Antibody Fv variants against antihemorrhagic factor jMSF

Our target is the cystatin fetuin-A-type domain of antihemorrhagic factor jMSF from Gloydius blomhoffii.

Here is its sequence: VRGDLECDDREAKEWADQAVRYINEHKLHEYKQALNVIKNIVVVPWNGDLVAVFLKLNLLETECHVLDPTPVEKCTIRPQQNHAVEMDCDAKIMFDVETFKQDVFVKCH

And here is the starting Fv, with each chain numbered sequentially: VH: QVQLQESGPGLVKPSQTLSLTCSFSGFSLDEDGELVGWIRQPSGKGLEWLAHIAYNDDKVYNPSLKSRLTISKDTSKNQVSLKITSVTAADTAVYFCARGNMRFPIYKSWGQGTLVTVSS VL: DIQMTQSTSSLSASVGDRVTITCRASQSIRYNLNWYQQKPGKAVKLLIYWASTLLSGVPSRFSGSGSGTDYTLTISSLQQEDFATYFCQQTRSEHWTFGQGTKLEIK

A model of the two together, with the target as the first chain:
């Protein structure tokens, strides 16, 4: 039996935010991306000490350049009239229950 | 290697303020997701969760005790403190601190506990 | 707030017995339940998270099950070192409350 985690659960937002921070810190796009919708989340035990978190995310481009130190939460979402801005990403977070360390893998479309 | 150690006064008189310190090593409370919680256990009784403080300074308190509790951290010293005001004999317990995580709620590593006795 | 009840405070058993410890939540916690073991003189140890997943190094004789409001910890063949107090903890809400504990004693 796995722990149930749904898109509107408090912890789902925490995991999604981690994936978004990874995307922005690794400069995968020119402008910082903001979380719009958690489309899906699945959390599974991989083994006793590892947990895998699988996310499907819809993101919105902000007006902050990725090198801007402004936190993404304070960045203005780019208006639709200027740029088509939605992006879907698949993320996997491997979390170690013993050490609390994690590895993040992301693929955006 | 993660270690946590509680320190406190041992003996406190009723109506005084109880101050506890958790000193830890092997992790940093400024890293994303990290948190430290306080749990107590009166002699022969169960565990009572008191509070926790996260890396981003978010604080959560046991609602039945909230008016008497203050949790704080000093990340540069790897310390978390808990104060309990207006103590009575009901606050006599072993006090534990423990390392947890905001995104994955567990208390993975615990201190050995420190006994605090409230007595005249 | 979510209250956790372990209706049995003390339970006597012999080495080799199958032991079941129960935990009930005041509302559904959807598998957000941890089990901990406490022995005198030792740090509290996490055994199981998400109701049923054993951490590495926890003997396979331990198992967890349940759903909704009702959860159990089972020790399939009790060993000398398993005599301890066992606590459940819910993490469904922001207040990570514990059950009162079940002390497992040698008969």
């Amino acid at each position: 039996v796995r722990g149930d985690l749904e898109c509107d659960d408090r912890e789902a937002k925490e995991w999604a935010d981690q994936a978004v921070r990874y995307i922005n810190e690794h400069k995968l796009h020119e402008y910082k991306q903001a979380l719009n919708v958690i489309k899906n989340i699945v959390v599974v035990p991989w083994n006793g000490d590892l947990v895998a978190v699988f996310l499907k995310l819809n993101l919105l481009e902000t007006e902050c350049h990725v090198l801007d130190p402004t936190p993404v939460e304070k960045c203005t979402i780019r208006p639709q009239q200027n740029h088509a801005v939605e992006m879907d990403c698949d993320a996997k977070i491997m979390f170690d229950v013993e050490t609390f360390k994690q590895d993040v893998f992301v693929k955006c479309h | 290697q993660v270690q946590l150690q509680e320190s406190g006064p041992g003996l406190v008189k009723p109506s005084q303020t109880l101050s506890l310190t958790c000193s830890f090593s092997g992790f940093s409370l400024d890293e994303d997701g990290e948190l430290v919680g306080w749990i107590r256990q009166p002699s022969g009784k169960g565990l009572e969760w008191l509070a926790h403080i996260a890396y981003n300074d978010d604080k959560v308190y046991n609602p039945s005790l909230k008016s008497r509790l203050t949790i704080s951290k000093d990340t540069s010293k790897n310390q978390v403190s808990l104060k309990i005001t207006s103590v009575t004999a009901a606050d006599t317990a072993v006090y534990f601190c423990a390392r947890g995580n905001m995104r994955f709620p567990i208390y993975k590593s615990w201190g050995q506990g420190t006994l605090v006795t409230v007595s005249s | 707030d979510i209250q956790m009840t372990q209706s049995t405070s003390s339970l006597s058993a012999s080495v080799g017995d199958r032991v079941t410890i129960t935990c009930r939540a005041s509302q559904s916690i959807r598998y957000n339940l941890n089990w901990y073991q406490q022995k005198p003189g030792k740090a509290v140890k996490l055994l199981i998270y998400w109701a049923s997943t054993l951490l590495s190094g926890v003997p396979s004789r331990f198992s967890g099950s349940g759903s909704g409001t009702d959860y159990t910890l089972t020790i399939s063949s009790l060993q000398q070192e398993d005599f301890a107090t066992y606590f459940c903890q819910q993490t469904r809400s922001e207040h990570w409350t514990f059950g009162q504990g079940t002390k497992l004693e040698i008969k």

Every structure and binding outcome that follows is computed, not measured.

1. We begin with heavy G100Y, heavy N101T and light Y49W, which together likely disfavor complex formation by a wide margin. In the starting design, heavy G100 grazes target F100, heavy N101 rests against target F95 and F100, and light Y49 lies on target V51 and V97 while hydrogen-bonding to the backbone of G48. The variant cannot be placed reliably on the target. Added bulk may crowd the site, but we cannot blame any one mutation. We keep the starting design.

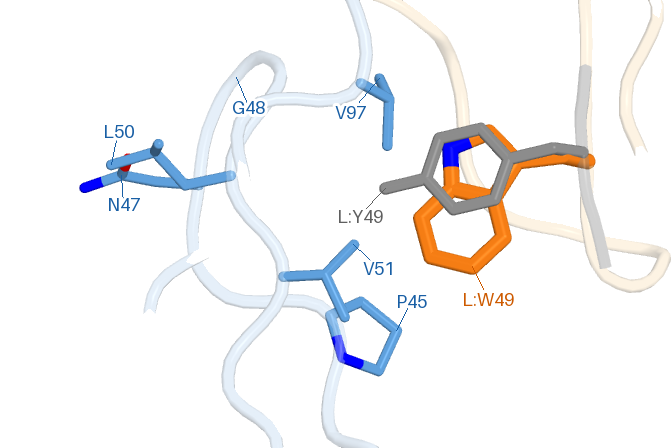
Light Y49W is shown with target P45, N47, G48, L50, V51 and V97, with the old side chain gray, the new one orange and the target's residues blue. These views use one predicted model apiece and draw its polar contacts as dashes; the discussion ignores those that don't recur across predictions.

2. Next is heavy I106F, and predicted binding goes down. The isoleucine, in CDR-H3, sits against target F100. Phenylalanine keeps that contact and also reaches target V97, but light Y49 and S56 each lose a hydrogen bond, to target G48 and D49 respectively. Perhaps the larger ring nudges the neighboring light chain out of position. The isoleucine stays.

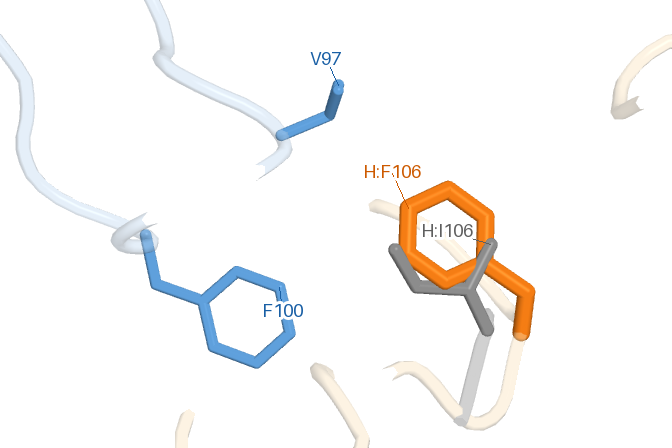
Heavy I106F is shown beside target V97 and F100.

3. Here the binder carries heavy M102T and F104V, and it is predicted to outperform the starting design. In CDR-H3, a methionine that only brushes target E11 and E14 becomes a threonine that hydrogen-bonds to E14. Valine keeps the phenylalanine's contacts with target W15 and F95, giving up V51 and V97. Light R30 also gains polar contacts with target R2 and D4. The shorter side chains may seat the loop better, though their contributions cannot be separated. Both mutations carry forward.

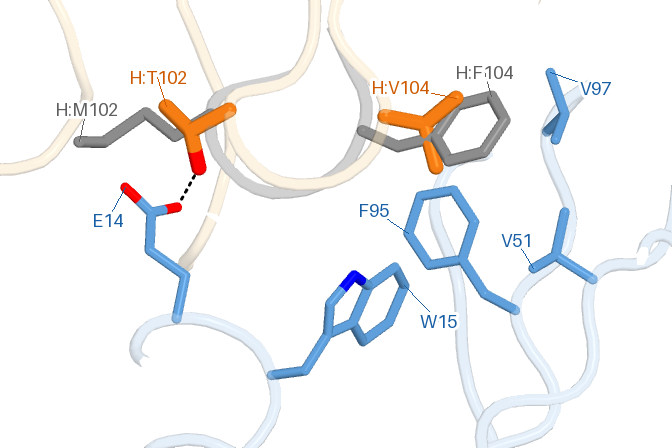
Heavy F104V and M102T appear with target E14, W15, V51, F95 and V97.

4. With heavy T102Y, light Y31Q and light S56L, the binder is likely looser than the best design so far. The new tyrosine lies against target R10 and E14, with its hydrogen bond going to R10. Glutamine in CDR-L1 nearly lets go of target D4. Leucine in CDR-L2 touches target N47 and D49 but lacks the hydroxyl that bonded to D49. Poorer pairing with these acidic residues could explain the decline, and we keep none of the three.

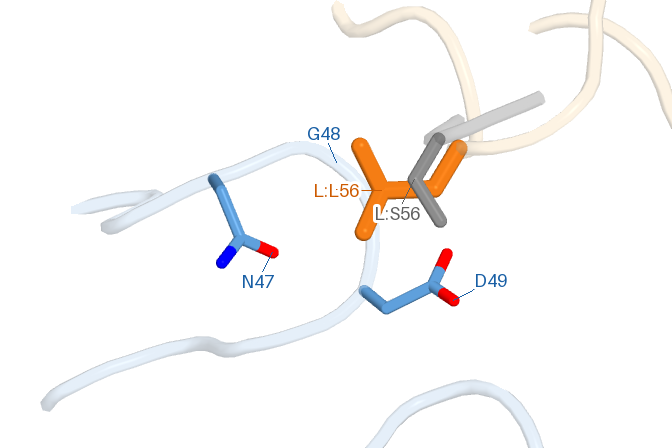
Light S56L is shown with target N47, G48 and D49.

5. Heavy D32N, heavy R103S and light S93Y together likely disfavor complex formation. Asparagine in CDR-H1 still touches target R21 but loses the salt bridge. Heavy R103 stretches along target E14, W15 and Q18 and hydrogen-bonds to Q102, whereas serine reaches only W15 and Q18. Light position 93 hardly meets target R10 either way. The arginine's lost reach is a plausible cause, though it is not isolated here. We set this variant aside.

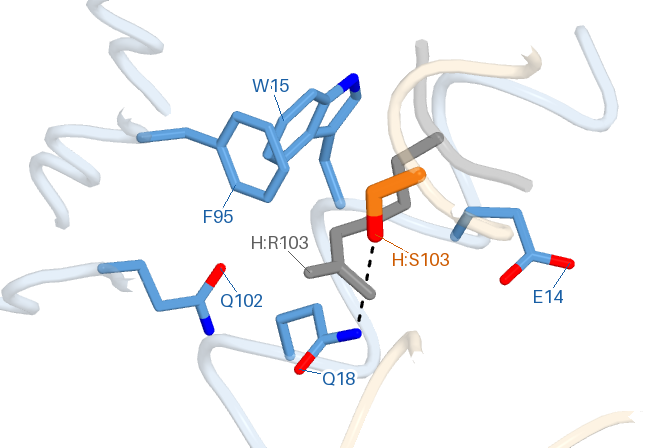
Heavy R103S appears among target E14, W15, Q18, F95 and Q102.

6. For heavy R99L, R103D and I106K, the direction of predicted binding is steeply downward. Heavy R99 and I106 both lean on target F100, R99 also bonds to the backbone of target T99, and heavy R103 lines the target helix. No dependable arrangement emerges for the variant, so we have no new contacts to read. An aspartate near target E14, or a lysine against a hydrophobic ring, could each be costly. Nothing carries forward.

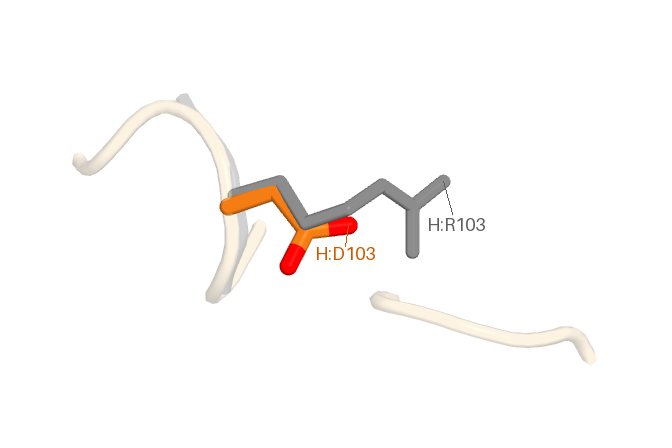
Heavy R103D is shown with the old binder laid onto the new pose and no target residue close enough to draw.

7. Now the binder carries heavy I106W, light R30K and light T53H, and it is predicted to fall far short of the best design so far. Tryptophan leaves target F100 for V97. Light R30, in CDR-L1, engages target R2, D4 and D9, while lysine pairs only with E6. Histidine keeps target P45 and adds V1. As in trial 2, a large ring at heavy 106 comes with light Y49 losing its bond to target G48, which suggests a similar displacement. We drop all three mutations.

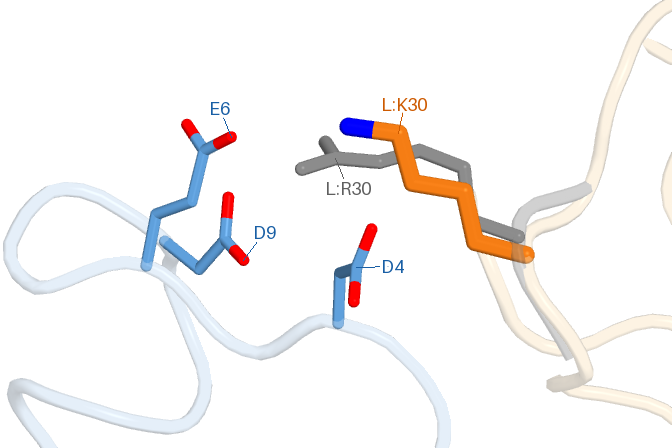
Light R30K is shown with target D4, E6 and D9.

8. With heavy D32P alone, the binder is likely a little tighter than the best design so far. The aspartate hydrogen-bonds to target Q18 and forms a salt bridge with R21, while proline simply rests against R21. Heavy Y55 gains a hydrogen bond to target E14. These contacts do not clearly explain the gain, although proline may steady CDR-H1 in a useful shape. We carry it forward.

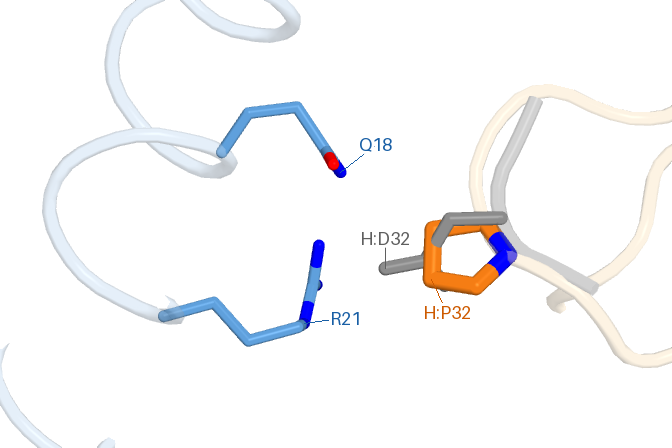
Heavy D32P appears beside target Q18 and R21.

9. Heavy P105R and light Y31H likely leave complex formation about where it is. Arginine in CDR-H3 largely gives up the proline's contact with target E11, forming no salt bridge despite the opposite charges. Histidine hydrogen-bonds to target D4, where tyrosine lay against it. Elsewhere, light E94 gains a salt bridge to target R10 and light L55 loses target V97. Gains and losses may cancel, and we keep neither mutation.

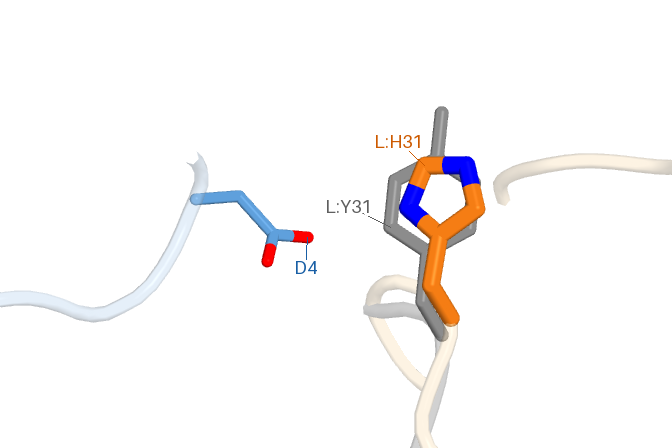
Light Y31H is shown next to target D4.

10. Next comes heavy T102G, and predicted binding holds about level. Glycine removes the side chain that touches and hydrogen-bonds to target E14, while the backbone of heavy R103 picks up a bond to that same residue. So the threonine's hydrogen bond looks dispensable, which cautions us against crediting it for trial 3. The threonine remains.

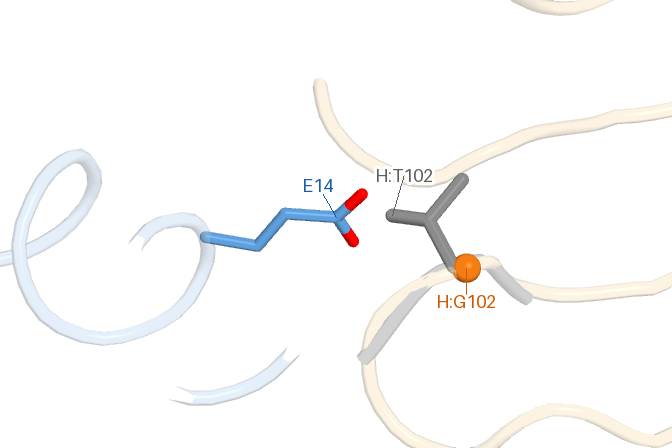
Heavy T102G appears next to target E14.

11. This binder carries heavy V104W and light Y49N, and it is expected to roughly match the best design so far. Valine touches target W15 and F95, whereas tryptophan covers V43, V51, F95 and V97. In the light framework, the short asparagine gives up target G48 and V51 and only grazes V97. The tryptophan may be covering hydrophobic surface that the tyrosine vacates, with one chain compensating for the other. Neither mutation is retained.

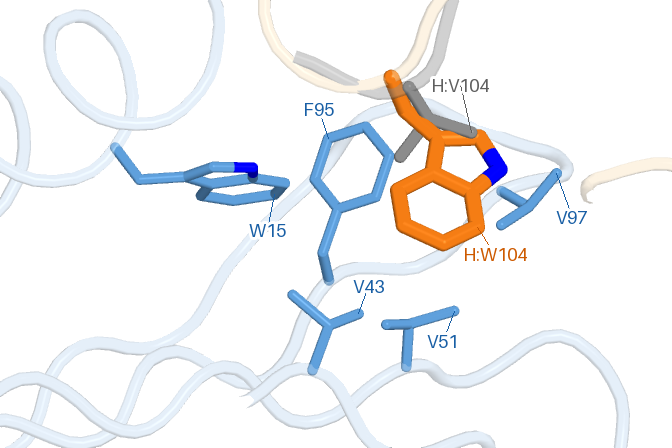
Heavy V104W is shown among target W15, V43, V51, F95 and V97.

12. With heavy N101H, light Y31D and light T53V, the binder is likely tighter than the best design so far. Histidine keeps the asparagine's partners, target F95 and F100, and offers them an aromatic ring. Aspartate loses the tyrosine's contact with target D4 and only skims V1 and R2. In CDR-L2, valine settles against target V1 and P45, where threonine made only glancing contacts. Better nonpolar packing is a reasonable inference, but the credit belongs to the group. All three carry forward.

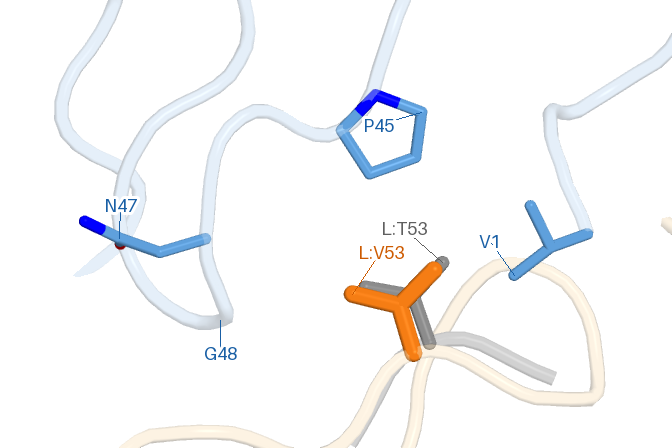
Light T53V appears with target V1, P45, N47 and G48.

13. Heavy E34M and light S56H likely leave complex formation essentially unaffected. Methionine in CDR-H1 lies against target F100, which the glutamate scarcely reaches, but heavy R99 loses its bond to target T99. Histidine keeps the backbone hydrogen bond to target D49 and replaces the serine's side-chain bond with packing. This looks like an even trade, and we keep neither.

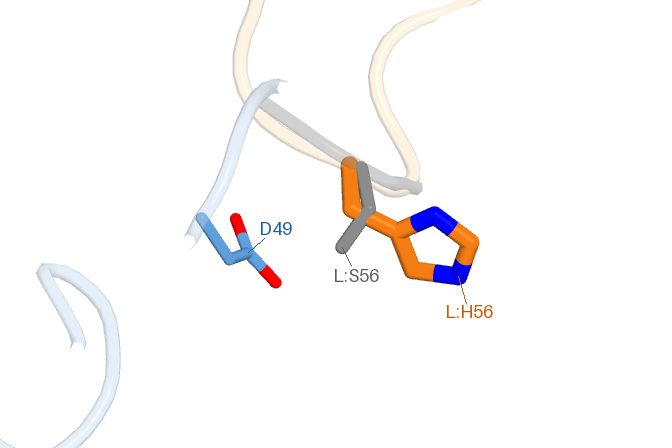
Light S56H is shown beside target D49.

14. For heavy R103G and I106L, predicted binding probably moves down, though this call is less certain. Glycine offers only a backbone hydrogen bond to target W15 in place of the arginine's broad contact, and heavy V104 slips off W15 too. Leucine still touches target F100, so the missing arginine is the likelier explanation, in line with trial 5. The best design so far stands.

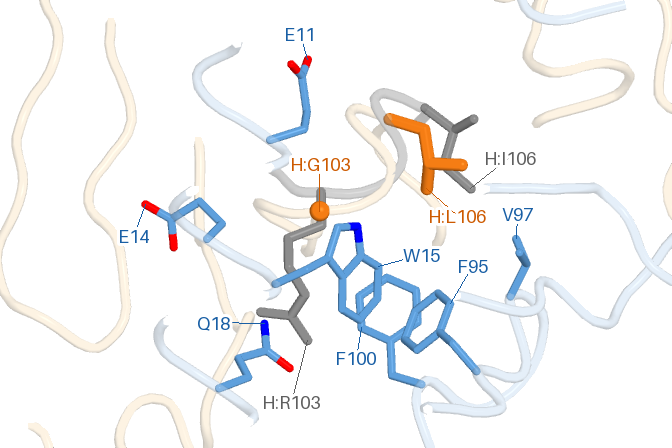
Heavy R103G and I106L appear with target E11, E14, W15, Q18, F95, V97 and F100.

15. Here the binder carries heavy H101Q, light R30H and light Y49I, and it is predicted to be on par with the best design so far. Glutamine maintains contact with target F95 and F100. Histidine rests on target D4 without the arginine's salt bridge. Isoleucine only brushes target V97, losing the tyrosine's contacts with G48 and V51. New contacts between heavy Y55 and target E14 may offset some of this. We adopt none of the three.

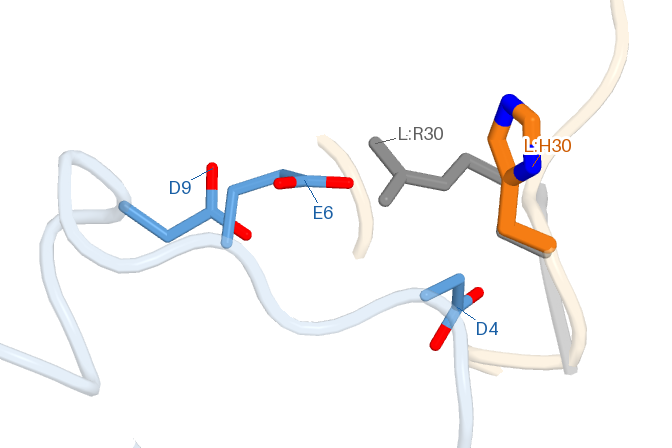
Light R30H is shown with target D4, E6 and D9.

The best design overall is the one from trial 12, and its predicted binding is far better than that of the start. It carries heavy D32P, N101H, M102T and F104V, with light Y31D and T53V.

Here is its sequence: VH: QVQLQESGPGLVKPSQTLSLTCSFSGFSLDEPGELVGWIRQPSGKGLEWLAHIAYNDDKVYNPSLKSRLTISKDTSKNQVSLKITSVTAADTAVYFCARGHTRVPIYKSWGQGTLVTVSS VL: DIQMTQSTSSLSASVGDRVTITCRASQSIRDNLNWYQQKPGKAVKLLIYWASVLLSGVPSRFSGSGSGTDYTLTISSLQQEDFATYFCQQTRSEHWTFGQGTKLEIK

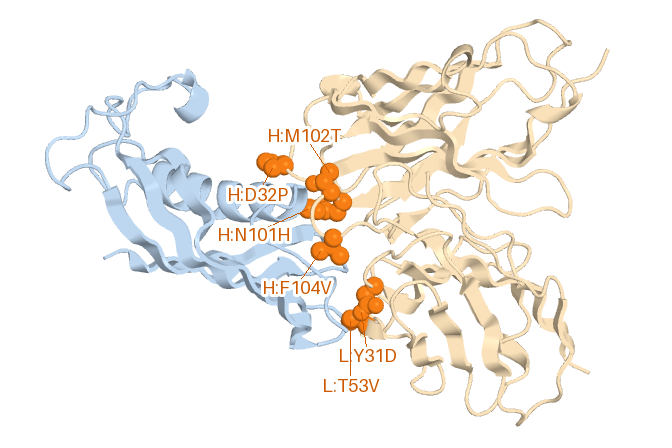
The whole final complex is shown with the target pale blue, the binder pale orange and the side chains that differ from the start as orange spheres.

So what does this target want from a binder? The predictions favor a CDR-H3 that fits against the aromatic target residues W15, F95 and F100. In the confidently modelled final interface, heavy R99, H101, I106 and K108 gather around target F100, and heavy K108 also pairs with target E98. Heavy V104 touches target W15 and F95, while the long heavy R103 lies along the helix and reaches target Q102. In CDR-H1, the predictions slightly favor proline at heavy 32 over a salt bridge to target R21.

On the light chain, the favored design uses aromatic and nonpolar side chains, Y49, W50, V53 and L55, to cover target V43, P45, V51 and V97. Light R30 and S56 supply polar partners for target D4 and D49. There is latitude at heavy 102 and, alongside other mutations, at heavy 101 and 104 and light 30, 49 and 56.

The predictions argue against a large ring at heavy 106, where phenylalanine alone is a setback. They also discourage a short or acidic residue at heavy 103 and a charge at heavy 106, although that evidence comes only from combined mutations. They favor keeping isoleucine at heavy 106 and arginine at heavy 103.